A tryptophan on a beta strand, set among phenylalanines and beside a short helix, marks this site on a DUF4440 domain-containing protein from an unclassified Rhizobacter. The binder is a nanobody, and every structure and binding change here is a computer prediction rather than an observation.

Target: MTPDAWNFPSADERQRIDAVLETYTSSVSAGDSQRFESQLLDLKIPFSGVWSELPASANLVTIQDYAGFRKSIFESGKQFKQRFSNIRIEQVGSVAQVSLDYETALKDAAFDGKGWKVLHLLKVDGRWKIASEFFTRYPR

Starting nanobody: QVQLVESGGGLVQVGGSLRLSCVVSGSDFSNSDVGWYRQAPGKRREMVADIAFFGFRDYAGSVKGRFTISRDNAKKTSYLQMNNVKPEDTGVYYCRLNSDRDYWGQGTQVTVSS

Predicted complex (target, then binder):
């Protein structure tokens, strides 16, 4: 048994986790909250972050949750586009951690700025579900 | 009970600067979007700027590059920095909080004079 088999996904598990990430960005870009929410373990999971350009006092003081994300992304009347890159995945059994770079913009705008997010996934009934997200974003 | 209190309005000369503040109480501010709208006499209220709970900023084309929206979650406050103001920026500026429903402040007057 090699150590990398212990905490890294098999090719098949990588593909399943990649599908969750593809659904994430495609659902955001399509404005499809039902498809996005099908990838979540629960609608009350943490979705919290900070913006690095803000003073520490101006940033997060409490855990934010998915309801705020839903309002901004799916219920604001705005159309977004989003993409991920530099995806790193670690997995042990039914638990996975994903880190990645992301870019989000209004549909008709250029991407401006970059973010980093960490997702925690749990495998439930053979399917990977997002259990939490933490993020930070930088303006250019 | 949610309350939004705008301040910082007043008279400003063309090309000048002004900073508006909106203090929010009685809400989960960190999980809400906050924005600024304005209304000139005889015109419809229009979006000026908003900032999402995750910090994404959006601006009306007429103010892009001149105005900056920000938020301070610890103080439950949003700011609108107005630079290089123009006569068409004159109006009543309203803070909006998008939480379980829309909440609006009572407004603060901005008057741009030549």

Both chains are numbered sequentially, without an antibody scheme. Each candidate mutates the current lead, initially the starting nanobody.

Problem. What does F54I do in CDR2?

Solution. It gives a poorer predicted binder. Phe54 lies against the target's Ser72, Ile73 and Phe135, and its backbone hydrogen-bonds to Trp51. The mutant cannot be placed reliably, but branched isoleucine may fit this surface less well than a flat ring.

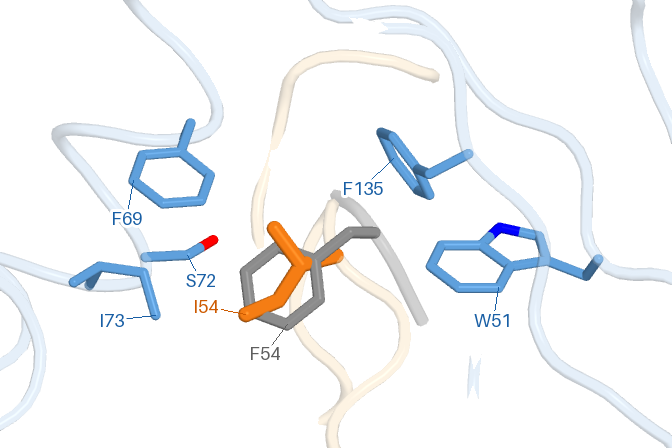
F54I near target Trp51, Ile73 and Phe135, with the old side chain gray, the new one orange and target residues blue. Each close-up shows one of several predicted models, with close polar atoms joined by dashes; a bond that most other predictions lack is treated as absent in the text.

Problem. How does S99E in CDR3 fare?

Solution. It is predicted to be harmless, though no improvement. Position 99 keeps its hydrogen bond to target Lys71, which uses the backbone and so needs no particular side chain.

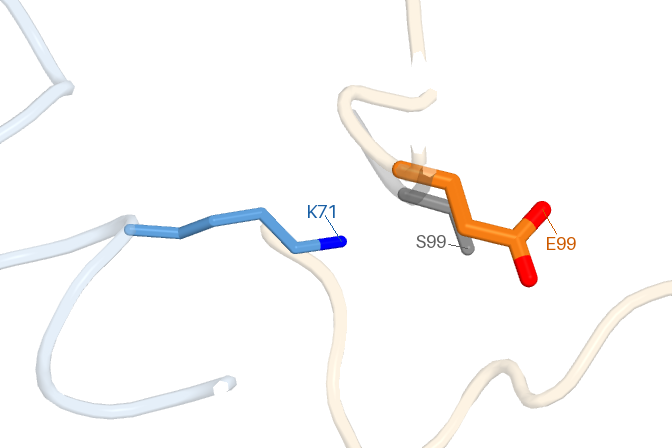
S99E beside target Lys71.

Problem. What if CDR2 takes D50Q, G55M and D58E together?

Solution. They are expected to reduce affinity greatly. Asp50 and Asp58 both form salt bridges with target Lys78, while Gly55 grazes Trp51. Lost charge or added bulk could be responsible, but no dependable pose emerges and the mutations cannot be separated.

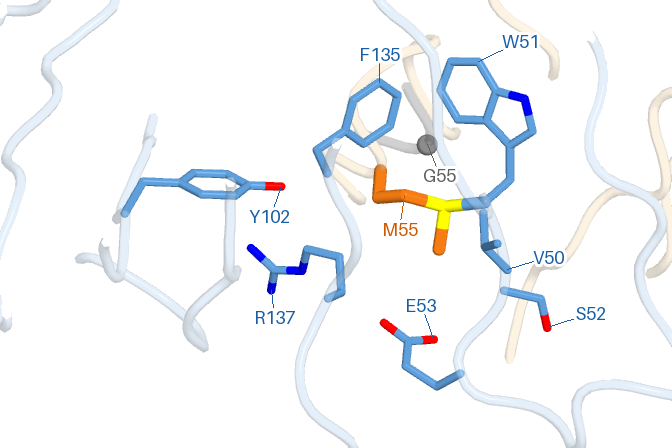
G55M near target Trp51, Glu53 and Phe135.

Problem. What about D50G alone?

Solution. This candidate is inferior by the score. Its pose is uncertain, but glycine cannot form a salt bridge with target Lys78, suggesting that the acid matters.

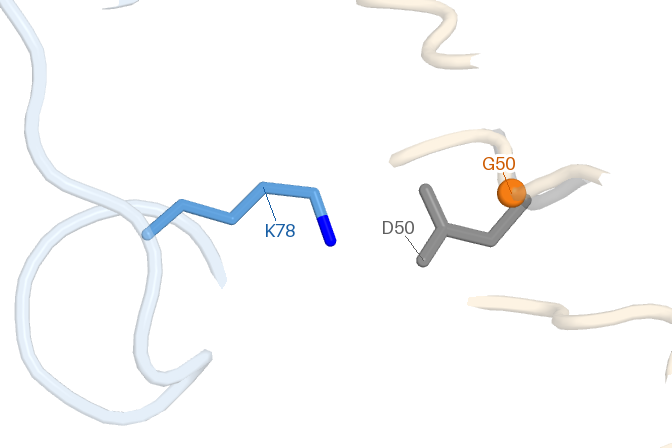
D50G, laid onto the earlier design's pose, with target Lys78.

Problem. How does CDR2 respond to F53L?

Solution. The mutation is computed to be unfavorable. Phe53 rests against the target's Gln64, Gly68, Phe69 and Ser72. Leucine probably covers less of this patch, though the model finds no convincing arrangement.

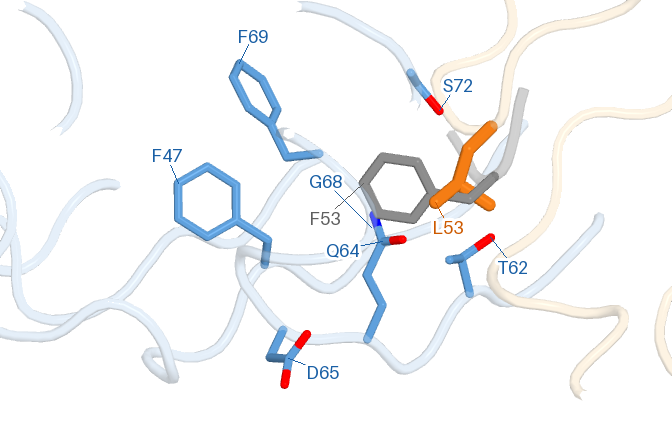
F53L near target Gln64, Gly68, Phe69 and Ser72.

Problem. What follows from N31K in CDR1?

Solution. The result is a far poorer predicted binder. Asn31 touches target Gln64 and hydrogen-bonds to Asp65. A long, charged lysine may not fit so near the helix, but without a trustworthy pose that remains a guess.

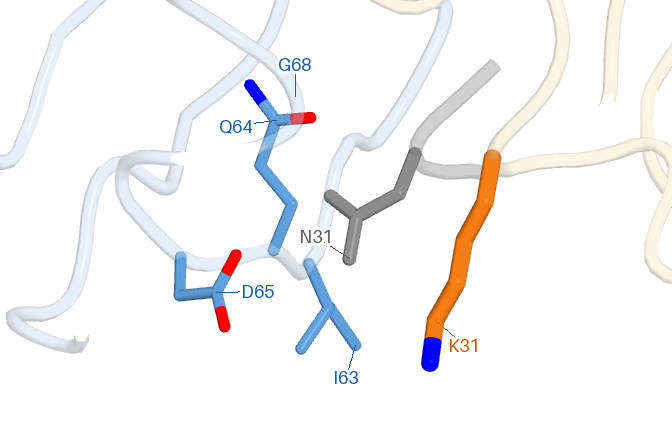
N31K near target Gln64, Asp65 and Gly68.

Problem. What is the effect of A52K in CDR2?

Solution. It is predicted to be very harmful. Ala52 only brushes target Ser72. The mutant's placement is unresolved, but its positive charge would plausibly sit uncomfortably near target Lys78.

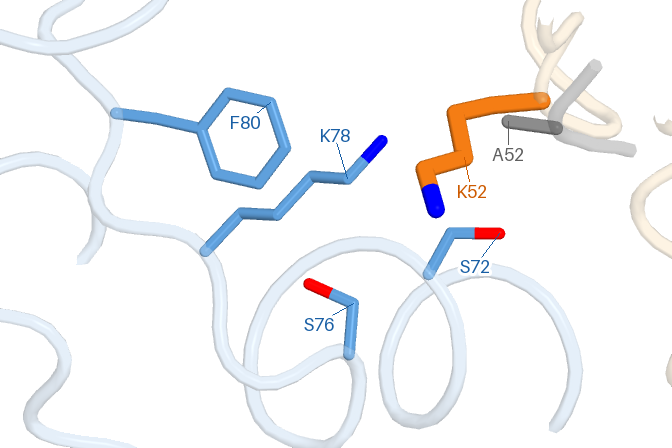
A52K near target Ser72, Lys78 and Phe80.

Problem. And A52L?

Solution. It is expected to enhance affinity and becomes the current lead. Leu52 reaches the target's Ser72, Lys78 and Phe80, apparently filling space that alanine leaves empty without adding charge. Nanobody Asp50 also nestles against Lys78, although Phe54 loses its hydrogen bond to target Trp51.

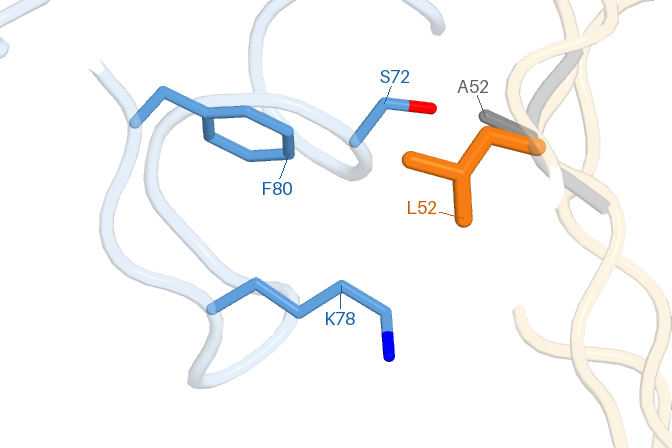
A52L with target Ser72, Lys78 and Phe80.

Problem. How do S30F in CDR1 and D50W and F53S in CDR2 fare together?

Solution. The set is computed to be unfavorable, and the nanobody shifts. Phe30 loses serine's backbone hydrogen bond to target Gln64, and Trp50 touches Lys78 without a salt bridge. Ser53 trades the ring's packing for hydrogen bonds to the target's Gln64, Gly68 and Ser72. Any of these could contribute.

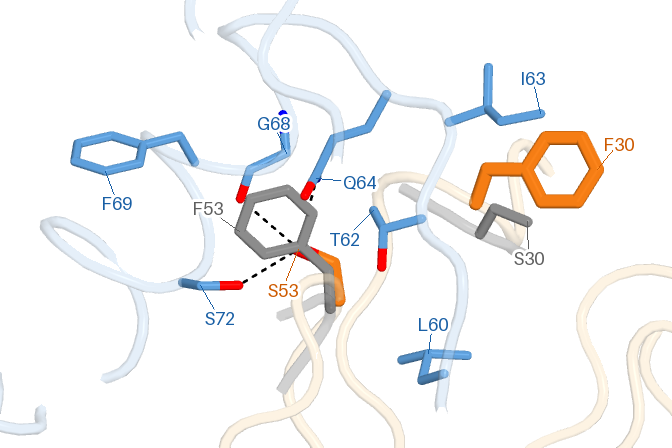
F53S and S30F near target Ile63, Gln64, Gly68 and Ser72.

Problem. What does D33I do in CDR1?

Solution. Predicted binding is about unchanged, so the current lead stays. Ile33 gives up aspartate's hydrogen bond to target Ser72 but spreads across Lys71, Ser72 and Ser76, seemingly an even exchange.

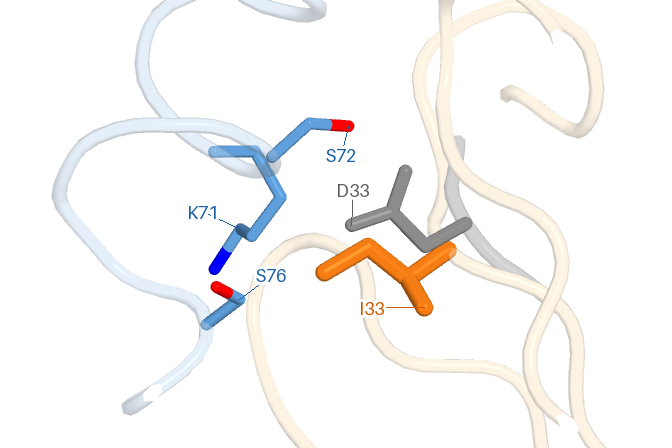
D33I with target Lys71, Ser72 and Ser76.

Problem. What if D33I comes with F53Y and, in CDR3, N98D?

Solution. This is a better predicted binder, and all three mutations enter the current lead. Ile33 again covers the target's Lys71, Ser72 and Ser76, and Tyr53 reaches Phe135. Where Asn98 scarcely meets the target, Asp98 forms a salt bridge with Lys71. The charge pair is a plausible cause, but this candidate does not isolate it.

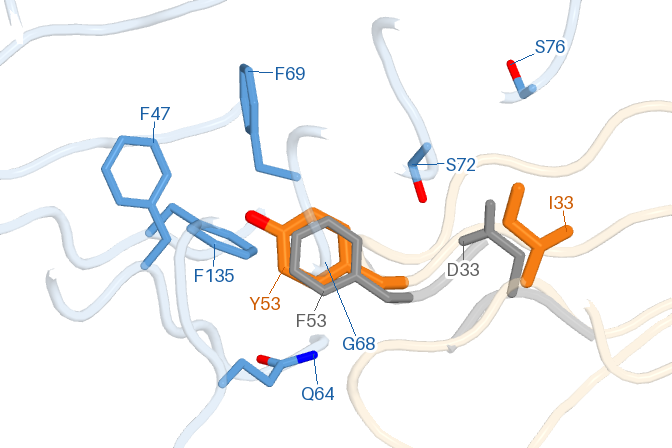
F53Y and D33I near target Phe69, Ser72, Ser76 and Phe135.

Problem. What comes of combining N31S, Y53N and F56N across CDR1 and CDR2?

Solution. They are expected to reduce affinity, and the pose moves. Ser31 loses the hydrogen bonds to target Asp65. Asn53 gains hydrogen bonds but leaves the target's Phe69 and Phe135, while Asn56 keeps Phe80 and meets Trp51 but leaves Ala105 and Leu106. Small polar groups probably replace the rings poorly, though blame cannot be divided.

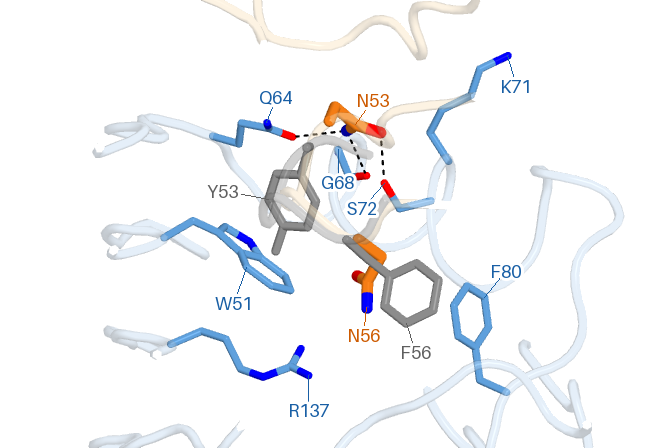
Y53N and F56N near target Trp51, Gln64, Ser72 and Phe80.

Problem. How does I33E compare?

Solution. It is far inferior by the score. Glu33 hydrogen-bonds to target Ser72 but loses isoleucine's packing, and nanobody Leu52 and Asp98 lose contact surface too. Since aspartate is tolerated here earlier, charge alone is an unlikely explanation. Glutamate's extra length or the newly acidic position 98 may matter.

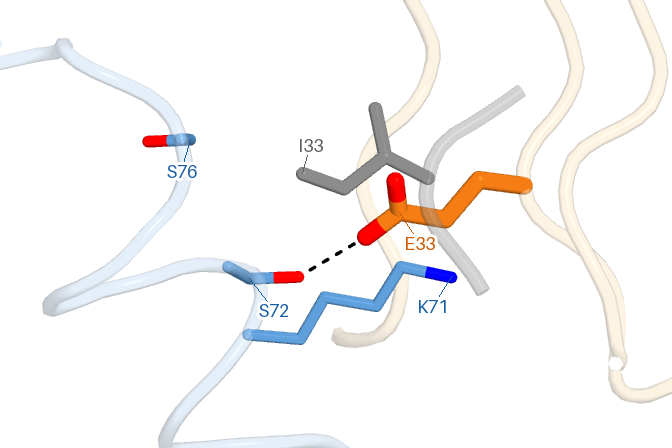
I33E with target Lys71, Ser72 and Ser76.

Problem. What happens with the reversion Y53F?

Solution. It is predicted to be neutral, and Tyr53 stays. Phenylalanine keeps the same contacts and adds target Phe47, so the hydroxyl seems dispensable. With D33I also neutral alone, this points to N98D as the likely source of the earlier gain.

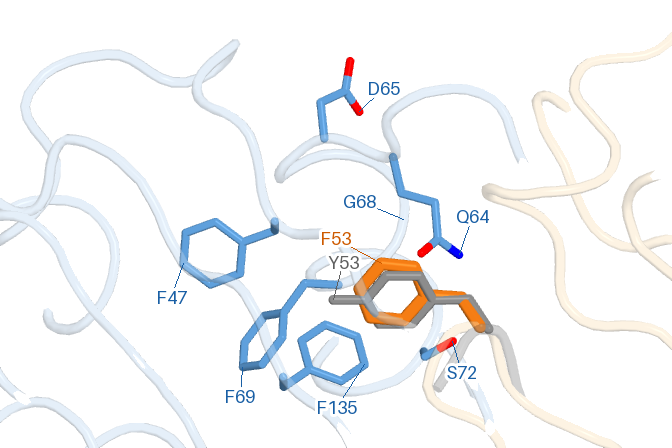
Y53F near target Phe47, Gln64, Phe69 and Phe135.

Problem. And Y53F together with L52S and F54L?

Solution. This combination is computed to be strongly unfavorable. Ser52 loses the target's Lys78 and Phe80. In the altered pose, Phe53 touches only Thr62 and Gln64, while Leu54 retains its predecessor's partners. As Y53F alone is neutral, suspicion falls on the other mutations.

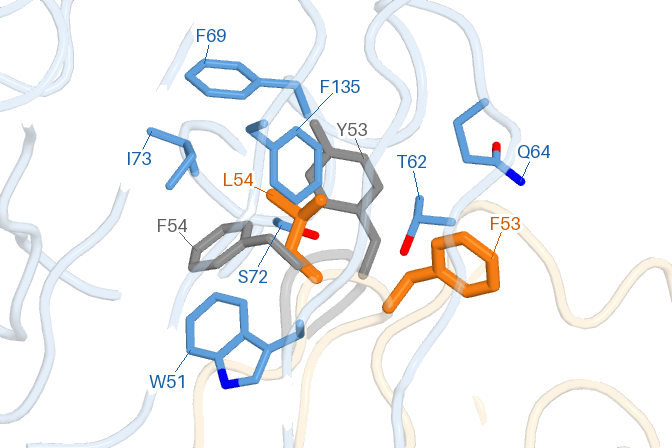
Y53F and F54L near target Trp51, Gln64, Ile73 and Phe135.

Problem. How do Y53I, F54N and F56I fare in CDR2?

Solution. They make a poorer predicted binder, which sits differently. Ile53 leaves the target's Phe69 and Phe135, Asn54 keeps only Trp51, and Ile56 exchanges Ala105 and Leu106 for Trp51 and Thr104. Together they probably cover the hydrophobic surface less well than the rings.

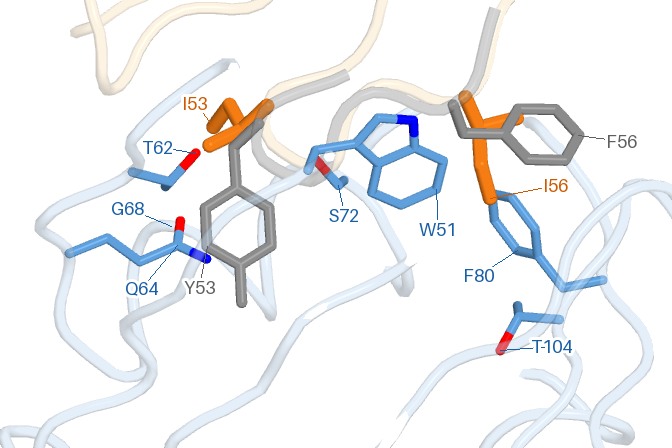
Y53I and F56I near target Trp51, Gly68, Phe80 and Thr104.

Problem. What does N31G do in CDR1?

Solution. It is predicted to be helpful and joins the current lead. Gly31 forfeits the hydrogen bonds to target Asp65 and hardly meets the surface. However, nanobody Asp28 now hydrogen-bonds to target Gln64, Ser30 switches from a backbone to a side-chain bond with it, and Tyr53's backbone reaches target Thr62. Glycine's small size and flexibility may let the loop settle better.

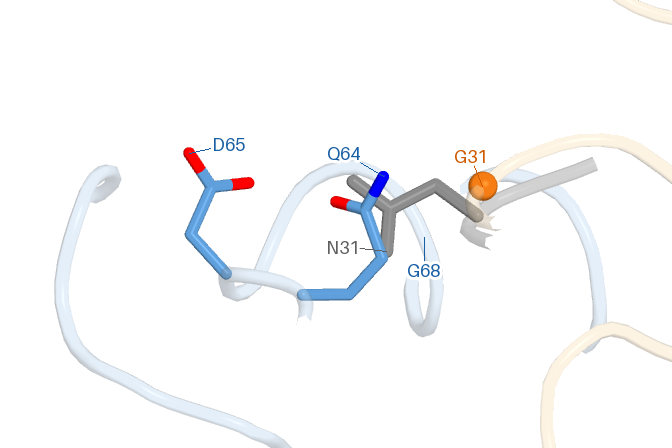
N31G near target Gln64, Asp65 and Gly68.

The best design overall carries N31G, D33I, A52L, F53Y and N98D. It is a far better predicted binder than the start, with a moderately confident interface.

Final nanobody: QVQLVESGGGLVQVGGSLRLSCVVSGSDFSGSIVGWYRQAPGKRREMVADILYFGFRDYAGSVKGRFTISRDNAKKTSYLQMNNVKPEDTGVYYCRLDSDRDYWGQGTQVTVSS

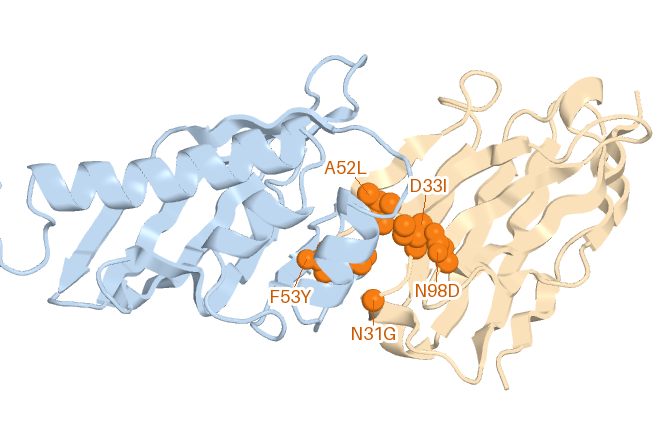
The final complex, with the target pale blue, the nanobody pale orange and side chains that differ from the start as orange spheres.

The predictions favor a hydrophobic CDR2 core: leucine at 52 against target Phe80, tyrosine or phenylalanine at 53 against Phe69 and Phe135, and phenylalanine at 54 against Trp51 and Ile73. Phe56 covers target Leu106, though it is only ever changed alongside other positions. Around this core they favor aspartates at 50 and 58 for target Lys78 (the latter never tested alone) and at 98 for target Lys71. In CDR1, glycine suits 31 and isoleucine is acceptable at 33. They disfavor lysine at 31 or 52, glutamate at 33, loss of the acid at 50, and nonaromatic replacements for the CDR2 rings.